# An antibody Fv against a Lysobacter DUF6968 protein

This site on a DUF6968 domain-containing protein from Lysobacter sets a strand, with polar backbone groups, beside a helical surface bearing both nonpolar and charged side chains. A binder must displace water from this mixed surface and compensate for the interactions that water provided. All structures and binding effects described here are computed, not measured.

Target sequence: MWLAERRLRRVAADGSVATVRVRIGQPRTHRDDCVCAVELDSGSGPASRHEIHGVDAWQAIVLAMGFARAMLQAQLRQGHRLLWPDDDEPYALDDLFPSAK

Starting Fv: VH: QVQLVQSGAEVKKPGASVKVSCKGSSYGNALLNIHWVRQAPGQRLEWIGEIRILEDEAYYNQKFKGRVTLTVDISASTAYMELSSLRSEDTAVYYCARPKLSKRKFNDLEVWGQGTLVTVSS VL: DVVMTQSPLSLPVTPGEPASISCRSSQSLVDSDGDNYLNWYLQKPGQSPQLLIYGGSNRDSGVPDRFSGSGSGTDFTLKISRVEAEDVGVYYCMQSLNNLSTFGQGTKVEIK

Computed backbone of the complex, before any changes:
């Protein structure tokens, strides 16, 4: 079902801490295209789940990874901090999602 | 079936701001690239700008630079266009649109919202 | 600034006859790979625009084959081989090279 998962610690401005899981689904054929699920689960309510379509499995995965990055960016813009599970050093999203440019 | 559903008509006074919403379907693809286009009464279509959430970038027609802001709220599956310092000539129907799923970026706007009439009058 | 010029601006037609619309760009719309960044749209009365042609000559899914696009670089043409009553509306070309887009003035097609 899930192709990959990333675990992070999220620290809100008020100091509250949650474990956040970002998951990428195995791409599946759907009619004339491919679908890849993206899920962000903070453990405190319903997971945020989206189905990302691509023309083939490759594009579906690429777009799903980009969407995962956008979901984490939204967390940072809300004032949250994102940390490794076992490390208090914050990291840039580009360390998690390296880009060509 | 993908649809873009826009907020309702607005009446504003000169100098005010307006924020038009564009809600996509449950598919995340509706949010990846959103274009905004307007059409004043009896006039041509006019491109306003585009927001690309994967690249975290927005592109604006220079005519509107400084007055328009494009954003996306991913959790609400909604894109927004905010236009400030409104003038009577900003009276128009405002459309959101997204391009085809494609290997190339032709900005071939395949899905359009129904349009939002913004009227600016004193 | 890329300027897009359409002609004619008004095109009355008789159903069953051909129609032709010209679109001219102030700059070349072809990229280094030879692709033309020119799209055609139809806006029927009271409706949102709809995509007809992309990349100069490719019909969008569901667009009847009586519509065809041609041209390259700066000069593009949309042809309707046999105009039908449902084809009335305003036709727009749009350039999309270099992350910015520009529409032409529009060509109003109406039945005589």
């Amino acid at each position: 079902m899930w192709l990959a998962e990333r675990r992070l610690r999220r620290v809100a401005a008020d100091g509250s801490v949650a474990t956040v899981r970002v998951r990428i689904g195995q791409p599946r054929t759907h009619r004339d295209d491919c679908v890849c699920a993206v899920e962000l689960d903070s453990g405190s309510g319903p997971a945020s789940r989206h189905e990302i379509h691509g023309v083939d499995a490759w594009q579906a995965i690429v777009l799903a990874m980009g969407f995962a990055r956008a979901m984490l960016q939204a967390q940072l813009r809300q004032g949250h901090r994102l940390l490794w599970p076992d490390d208090d050093e914050p990291y840039a999203l580009d360390d998690l999602f390296p880009s060509a440019k | 079936q993908v649809q873009l559903v826009q907020s309702g008509a607005e009446v504003k006074k000169p100098g005010a701001s307006v924020k038009v919403s564009c809600k996509g379907s449950s598919y995340g693809n509706a949010l990846l690239n959103i274009h905004w286009v307007r059409q004043a009464p009896g006039q041509r279509l006019e491109w306003i700008g585009e927001i690309r959430i994967l690249e975290d970038e927005a592109y604006y027609n220079q005519k509107f630079k400084g007055r328009v802001t494009l954003t996306v709220d991913i959790s609400a599956s909604t894109a927004y266009m905010e236009l400030s310092s409104l003038r009577s000539e900003d009276t128009a129907v405002y459309y959101c649109a997204r391009p085809k799923l494609s290997k190339r970026k032709f900005n071939d706007l395949e899905v359009w919202g129904q349009g939002t009439l913004v009227t600016v009058s004193s | 600034d890329v300027v897009m010029t359409q002609s004619p601006l008004s095109l009355p037609v008789t159903p069953g006859e051909p129609a032709s619309i010209s679109c001219r760009s102030s700059q070349s719309l072809v990229d280094s790979d030879g692709d033309n960044y020119l799209n055609w749209y139809l806006q029927k009365p009271g409706q949102s625009p709809q995509l007809l042609i992309y990349g100069g000559s490719n019909r969008d899914s569901g667009v009847p084959d009586r519509f065809s696009g041609s041209g390259s670089g700066t000069d593009f043409t949309l042809k309707i081989s046999r105009v039908e009553a449902e084809d009335v509306g305003v036709y727009y070309c749009m350039q999309s090279l270099n992350n910015l887009s520009t529409f032409g003035q529009g060509t109003k097609v109406e039945i005589k």

Binder residues are marked HC (heavy chain) or LC (light chain) and numbered sequentially along each chain; unmarked residues belong to the target. Each variant is made from, and compared with, the parent sequence, meaning the best design so far.

At the start, HC CDR1 lies along the target strand from E51 to H53 and reaches the helical residues L63 and F67. HC CDR2 meets G66 and R77, the framework residue HC I74 rests on F67 and A70, and HC CDR3 touches H53, G54 and Q59.

## HC L32Y/L101S

HC L32 lies against L63 and F67, and HC L101 against H53 and G54. After HC L32Y/L101S, the predicted affinity for the target is lower. The variant has no reliable bound structure. Both mutations put a hydroxyl group into a nonpolar contact, a plausible cost, but their effects cannot be separated.

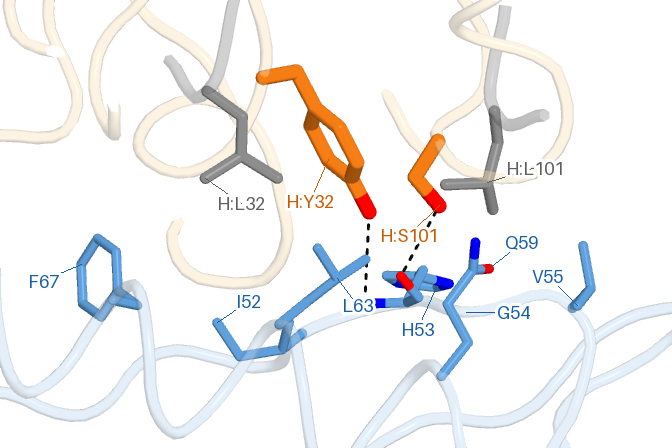
HC L32Y/L101S near target H53, G54, L63 and F67, with old side chains gray, new ones orange and target residues blue. Here and below, any dashes link polar atoms that lie close in one sampled model; some don't hold up in repeat predictions, and the text doesn't count them.

## HC G28D/LC N98D

HC G28 shares a backbone hydrogen bond with E51, while LC N98 has no persistent target contact. Relative to the parent sequence, HC G28D/LC N98D is predicted to be detrimental to binding. Its placement is uncertain. An aspartate near E51 might be repelled, although the LC mutation may also contribute.

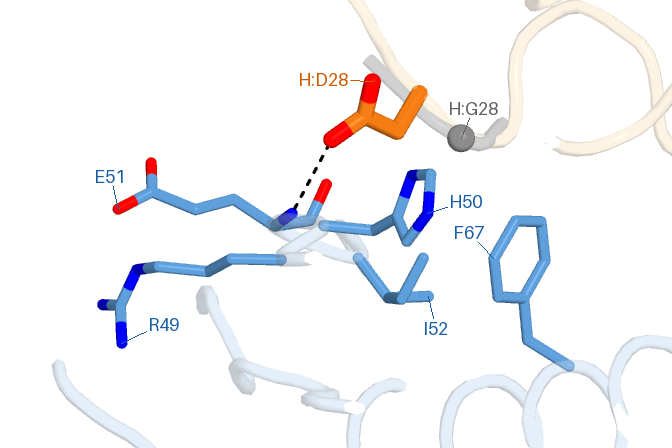
HC G28D beside target H50, E51 and I52.

## HC G28A/D56R

HC G28 bonds to the E51 backbone, and HC D56 forms a salt bridge with R77. In the model, HC G28A/D56R disfavors binding to the target. No dependable complex emerges. Charge reversal opposite R77 is a likely penalty, and the added methyl group could also disturb the backbone pairing.

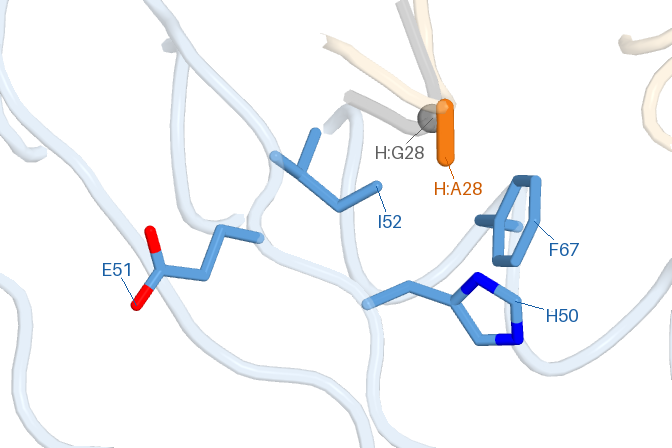
HC G28A with target H50, E51, I52 and F67.

## HC L101I

HC L101, in CDR3, covers H53 and G54 at the end of the strand. For HC L101I, the model predicts improved binding to the target. Isoleucine keeps both contacts and adds V55. Because the two side chains are isomers, the gain probably comes from shape, with branching nearer the backbone fitting this surface more closely. HC L101I enters the parent sequence.

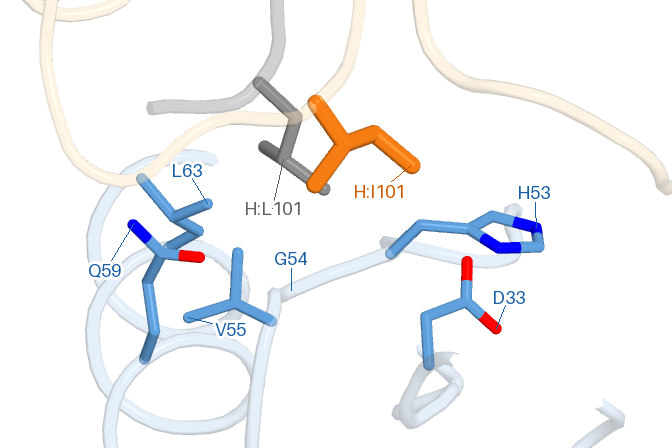
HC L101I among target H53, G54, V55 and Q59.

## HC D56L

The carboxylate of HC D56, in CDR2, pairs with R77. HC D56L appears detrimental to predicted binding. Leucine settles against Q73, but the salt bridge is gone, and the new packing seemingly cannot replace the attraction between opposite charges. The parent sequence keeps aspartate.

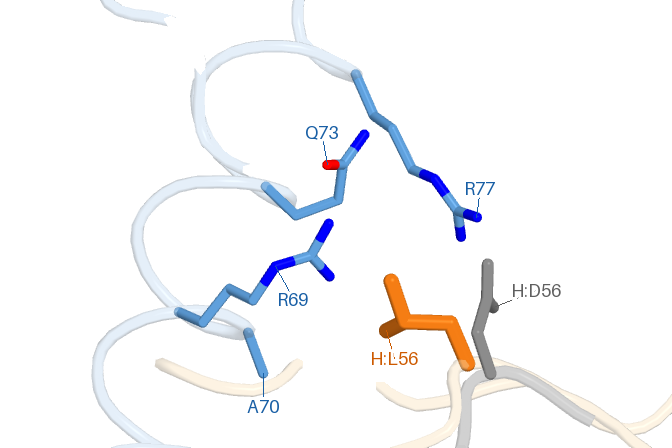
HC D56L near target Q73 and R77.

## HC L31W/L32S

In CDR1 of the parent sequence, HC L31 only grazes F67, while HC L32 rests against it. After HC L31W/L32S, the computed affinity is much lower. The variant cannot be placed with confidence. Serine probably removes nonpolar cover from the phenyl ring, and tryptophan may crowd the loop; either could account for the loss.

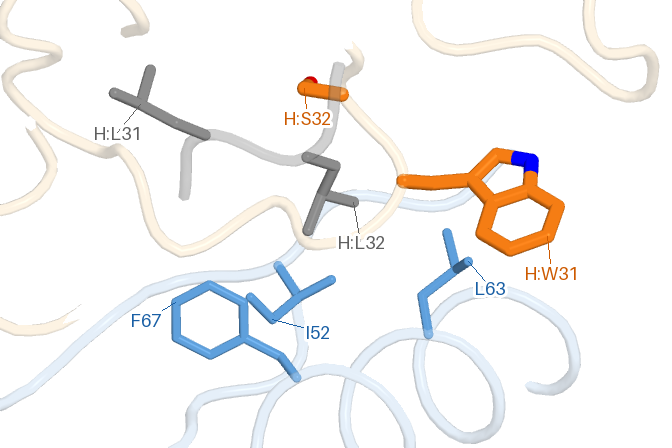
HC L31W/L32S laid onto the earlier design's pose, with target I52, L63 and F67.

## HC L32W

Here HC L32, which contacts F67, changes alone. HC L32W is expected to be detrimental to binding relative to the parent sequence. Tryptophan contacts L63 in place of F67. Hydrophobicity alone therefore seems insufficient: a broad, rigid indole probably fits this space less well than leucine.

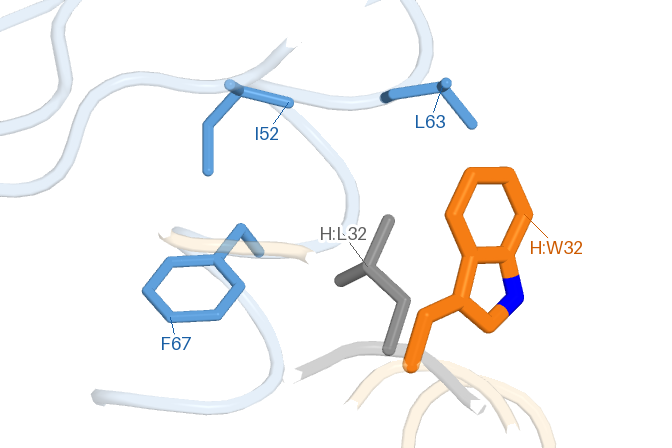
HC L32W with target I52, L63 and F67.

## HC L54I

HC L54, in CDR2, sits over G66 and F67. HC L54I has a roughly neutral influence on modelled binding. Isoleucine stays on G66 and exchanges F67 for L63. Glycine leaves a shallow spot on a helix, which may accommodate either isomer. The parent sequence retains leucine.

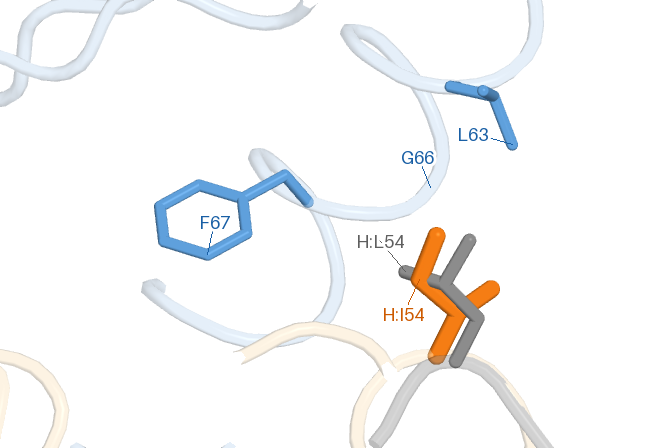
HC L54I over target L63, G66 and F67.

## HC G28A/L54F

HC G28 pairs with the E51 backbone, and HC L54 covers G66 and F67. For HC G28A/L54F, the model predicts severely impaired binding. No reliable contacts can be assigned. Phenylalanine may be too bulky to lie over G66, but the alanine could also be responsible.

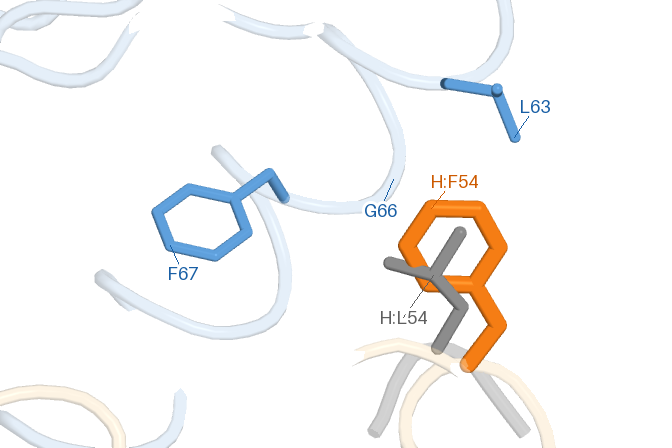
HC L54F over target L63, G66 and F67.

## HC G28S/I101L

HC G28 bonds to the E51 backbone, while HC I101 spans H53, G54 and V55. HC G28S/I101L appears detrimental to computed binding. Serine touches and hydrogen-bonds to H50, giving up the bond to E51. Leucine keeps H53 and G54 and gains a backbone hydrogen bond to Q59, but loses V55. The return to leucine undoes an earlier gain, so the result need not reflect a cost from serine.

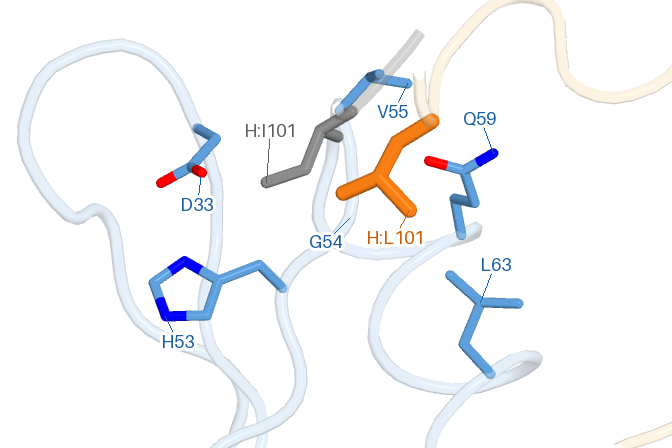
HC I101L among target H53, G54, V55 and Q59.

## HC I101T

HC I101 presents a purely hydrocarbon side chain to H53, G54 and V55. After HC I101T, the predicted affinity is far lower. The model finds no trustworthy bound arrangement. Threonine branches like isoleucine but is shorter and carries a hydroxyl, suggesting that this position needs nonpolar bulk as well as shape.

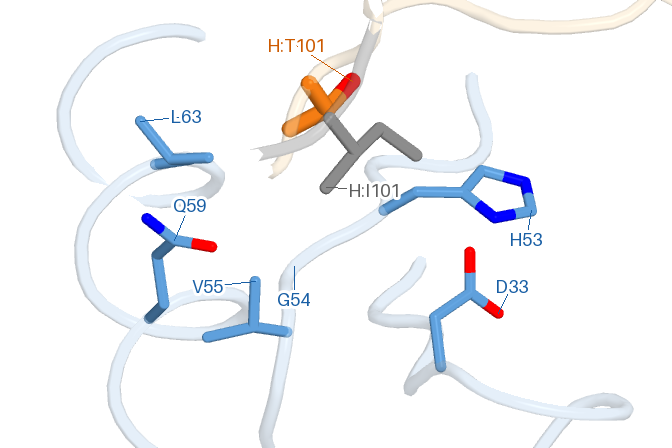
HC I101T beside target H53, G54 and V55.

## HC K103R/F106L

In CDR3, HC K103 leans on V55, and HC F106 makes no lasting target contact. Relative to the parent sequence, HC K103R/F106L is predicted to be beneficial for binding. Arginine still meets V55, and leucine gains no steady partner, so the contacts do not explain the improvement. Both mutations are carried forward.

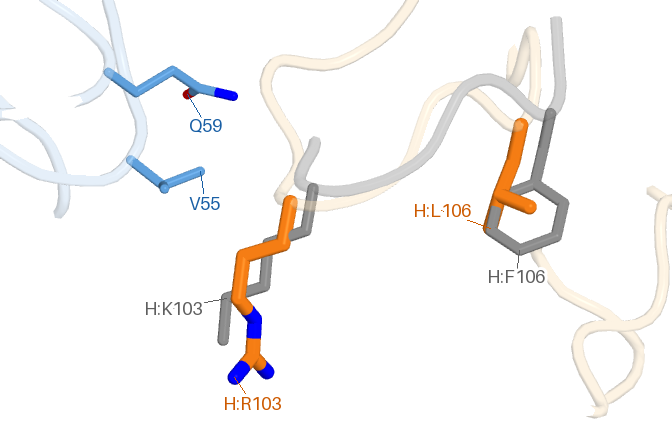
HC K103R/F106L with target V55 and Q59.

## HC L31H

HC L31 lies at the margin of the interface, just brushing F67. HC L31H has an essentially neutral influence on predicted binding. Histidine makes no consistent contact, which suggests that the leucine's light touch contributes little. The mutation is not kept.

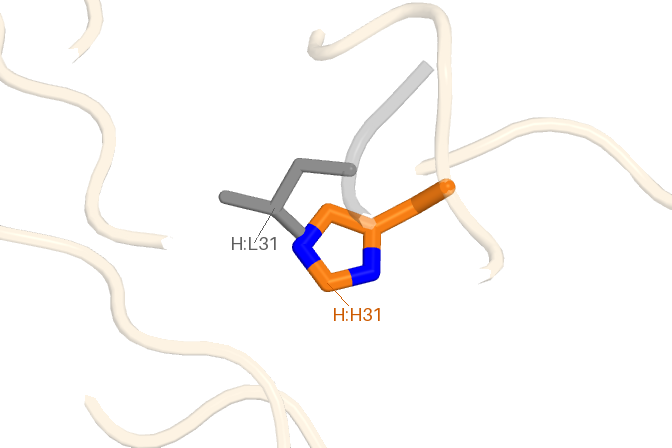
HC L31H, with no target residue close enough to be drawn.

## HC I53L/K105P

HC I53, in CDR2, scarcely reaches A70, and HC K105, in CDR3, has no regular target partner. For HC I53L/K105P, the model predicts improved binding. Leucine now lies against both F67 and A70, while proline makes no stable contact. Fuller coverage of the helix is a plausible cause, but proline might also help by stiffening its loop. Both mutations join the parent sequence.

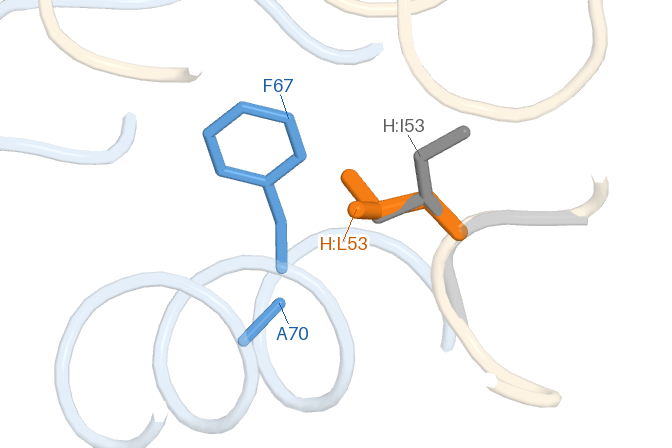
HC I53L beside target F67 and A70.

## HC L53D

HC L53 covers the nonpolar side chains of F67 and A70. HC L53D appears strongly detrimental to modelled binding. The bound geometry becomes uncertain. A carboxylate here would probably have to shed water against side chains that offer neither a countercharge nor a hydrogen bond.

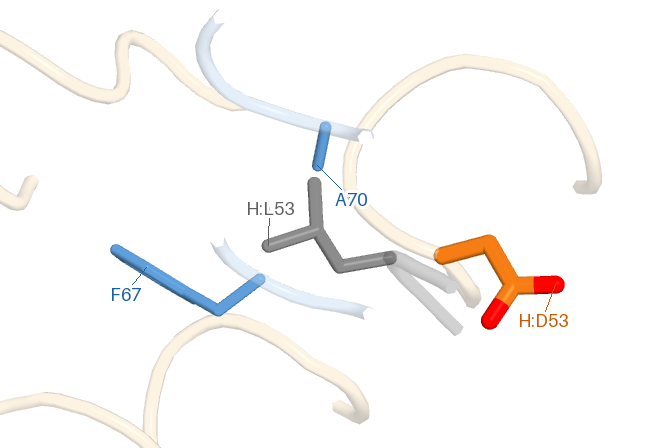
HC L53D beside target F67 and A70.

## HC G28R/L54V

HC G28 holds its backbone bond to E51, and HC L54 now contacts L63 and G66. After HC G28R/L54V, the expected affinity is much lower. Arginine only skims E51 and H53, and valine keeps G66 but loses L63. Neighbors suffer too: HC S26 loses its own backbone bond to E51, and HC Y27 and HC N29 no longer rest on H53. This pattern suggests that arginine pushes CDR1 off the strand, although the shorter valine may share the cost.

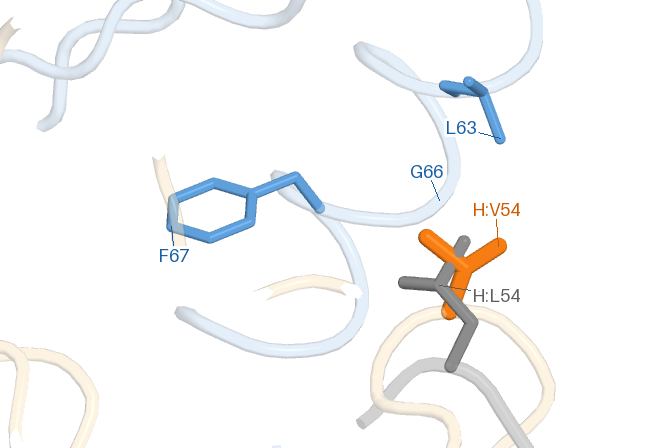
HC L54V over target L63, G66 and F67.

## The combined design: HC I53L/L101I/K103R/K105P/F106L

The best design of the series carries HC I53L/L101I/K103R/K105P/F106L with an unchanged LC. It is predicted to bind far better than the start, and its interface is modelled with confidence.

Final Fv: VH: QVQLVQSGAEVKKPGASVKVSCKGSSYGNALLNIHWVRQAPGQRLEWIGEIRLLEDEAYYNQKFKGRVTLTVDISASTAYMELSSLRSEDTAVYYCARPKISRRPLNDLEVWGQGTLVTVSS VL: DVVMTQSPLSLPVTPGEPASISCRSSQSLVDSDGDNYLNWYLQKPGQSPQLLIYGGSNRDSGVPDRFSGSGSGTDFTLKISRVEAEDVGVYYCMQSLNNLSTFGQGTKVEIK

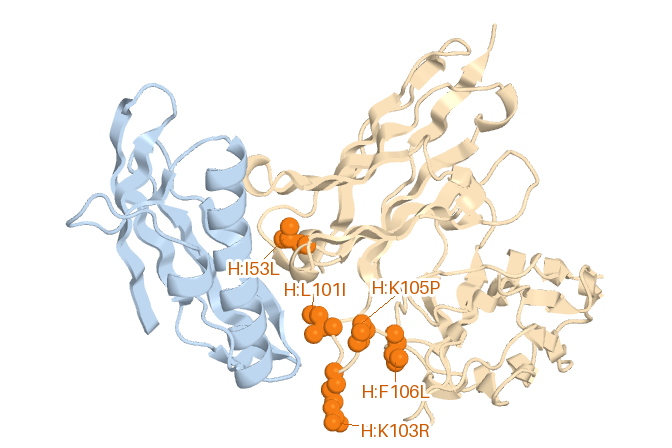
The whole final complex, with the target pale blue, the binder pale orange and side chains that differ from the start as orange spheres.

## What this target wants from a binder

Along the strand, the predictions favor backbone recognition: HC S26 and HC G28 bond to E51, while HC N29 bonds to H53 and HC Y27 lies against it. Glycine is the prudent choice at HC 28. Every variant replacing it fares worse, though each also carries another mutation.

On the helical surface, they favor medium-sized aliphatic side chains. HC L32, HC L53 and HC L54 together cover L63, G66, F67 and A70, and HC I74 extends the patch to H50 and M71. Isoleucine serves about equally at HC 54, and the peripheral HC 31 tolerates histidine. Opposite R77, aspartate at HC 56 supplies the complementary charge.

Where the strand ends, isoleucine is preferred at HC 101, spanning H53, G54 and V55, with the HC S102 backbone bonding to Q59. HC R103, HC P105 and HC L106 belong to favorable pairs of mutations, but their individual contributions are unknown.

The predictions argue against a small polar residue at HC 101, a negative charge at HC 53, a ring as large as tryptophan's at HC 32, and the loss of the salt bridge to R77.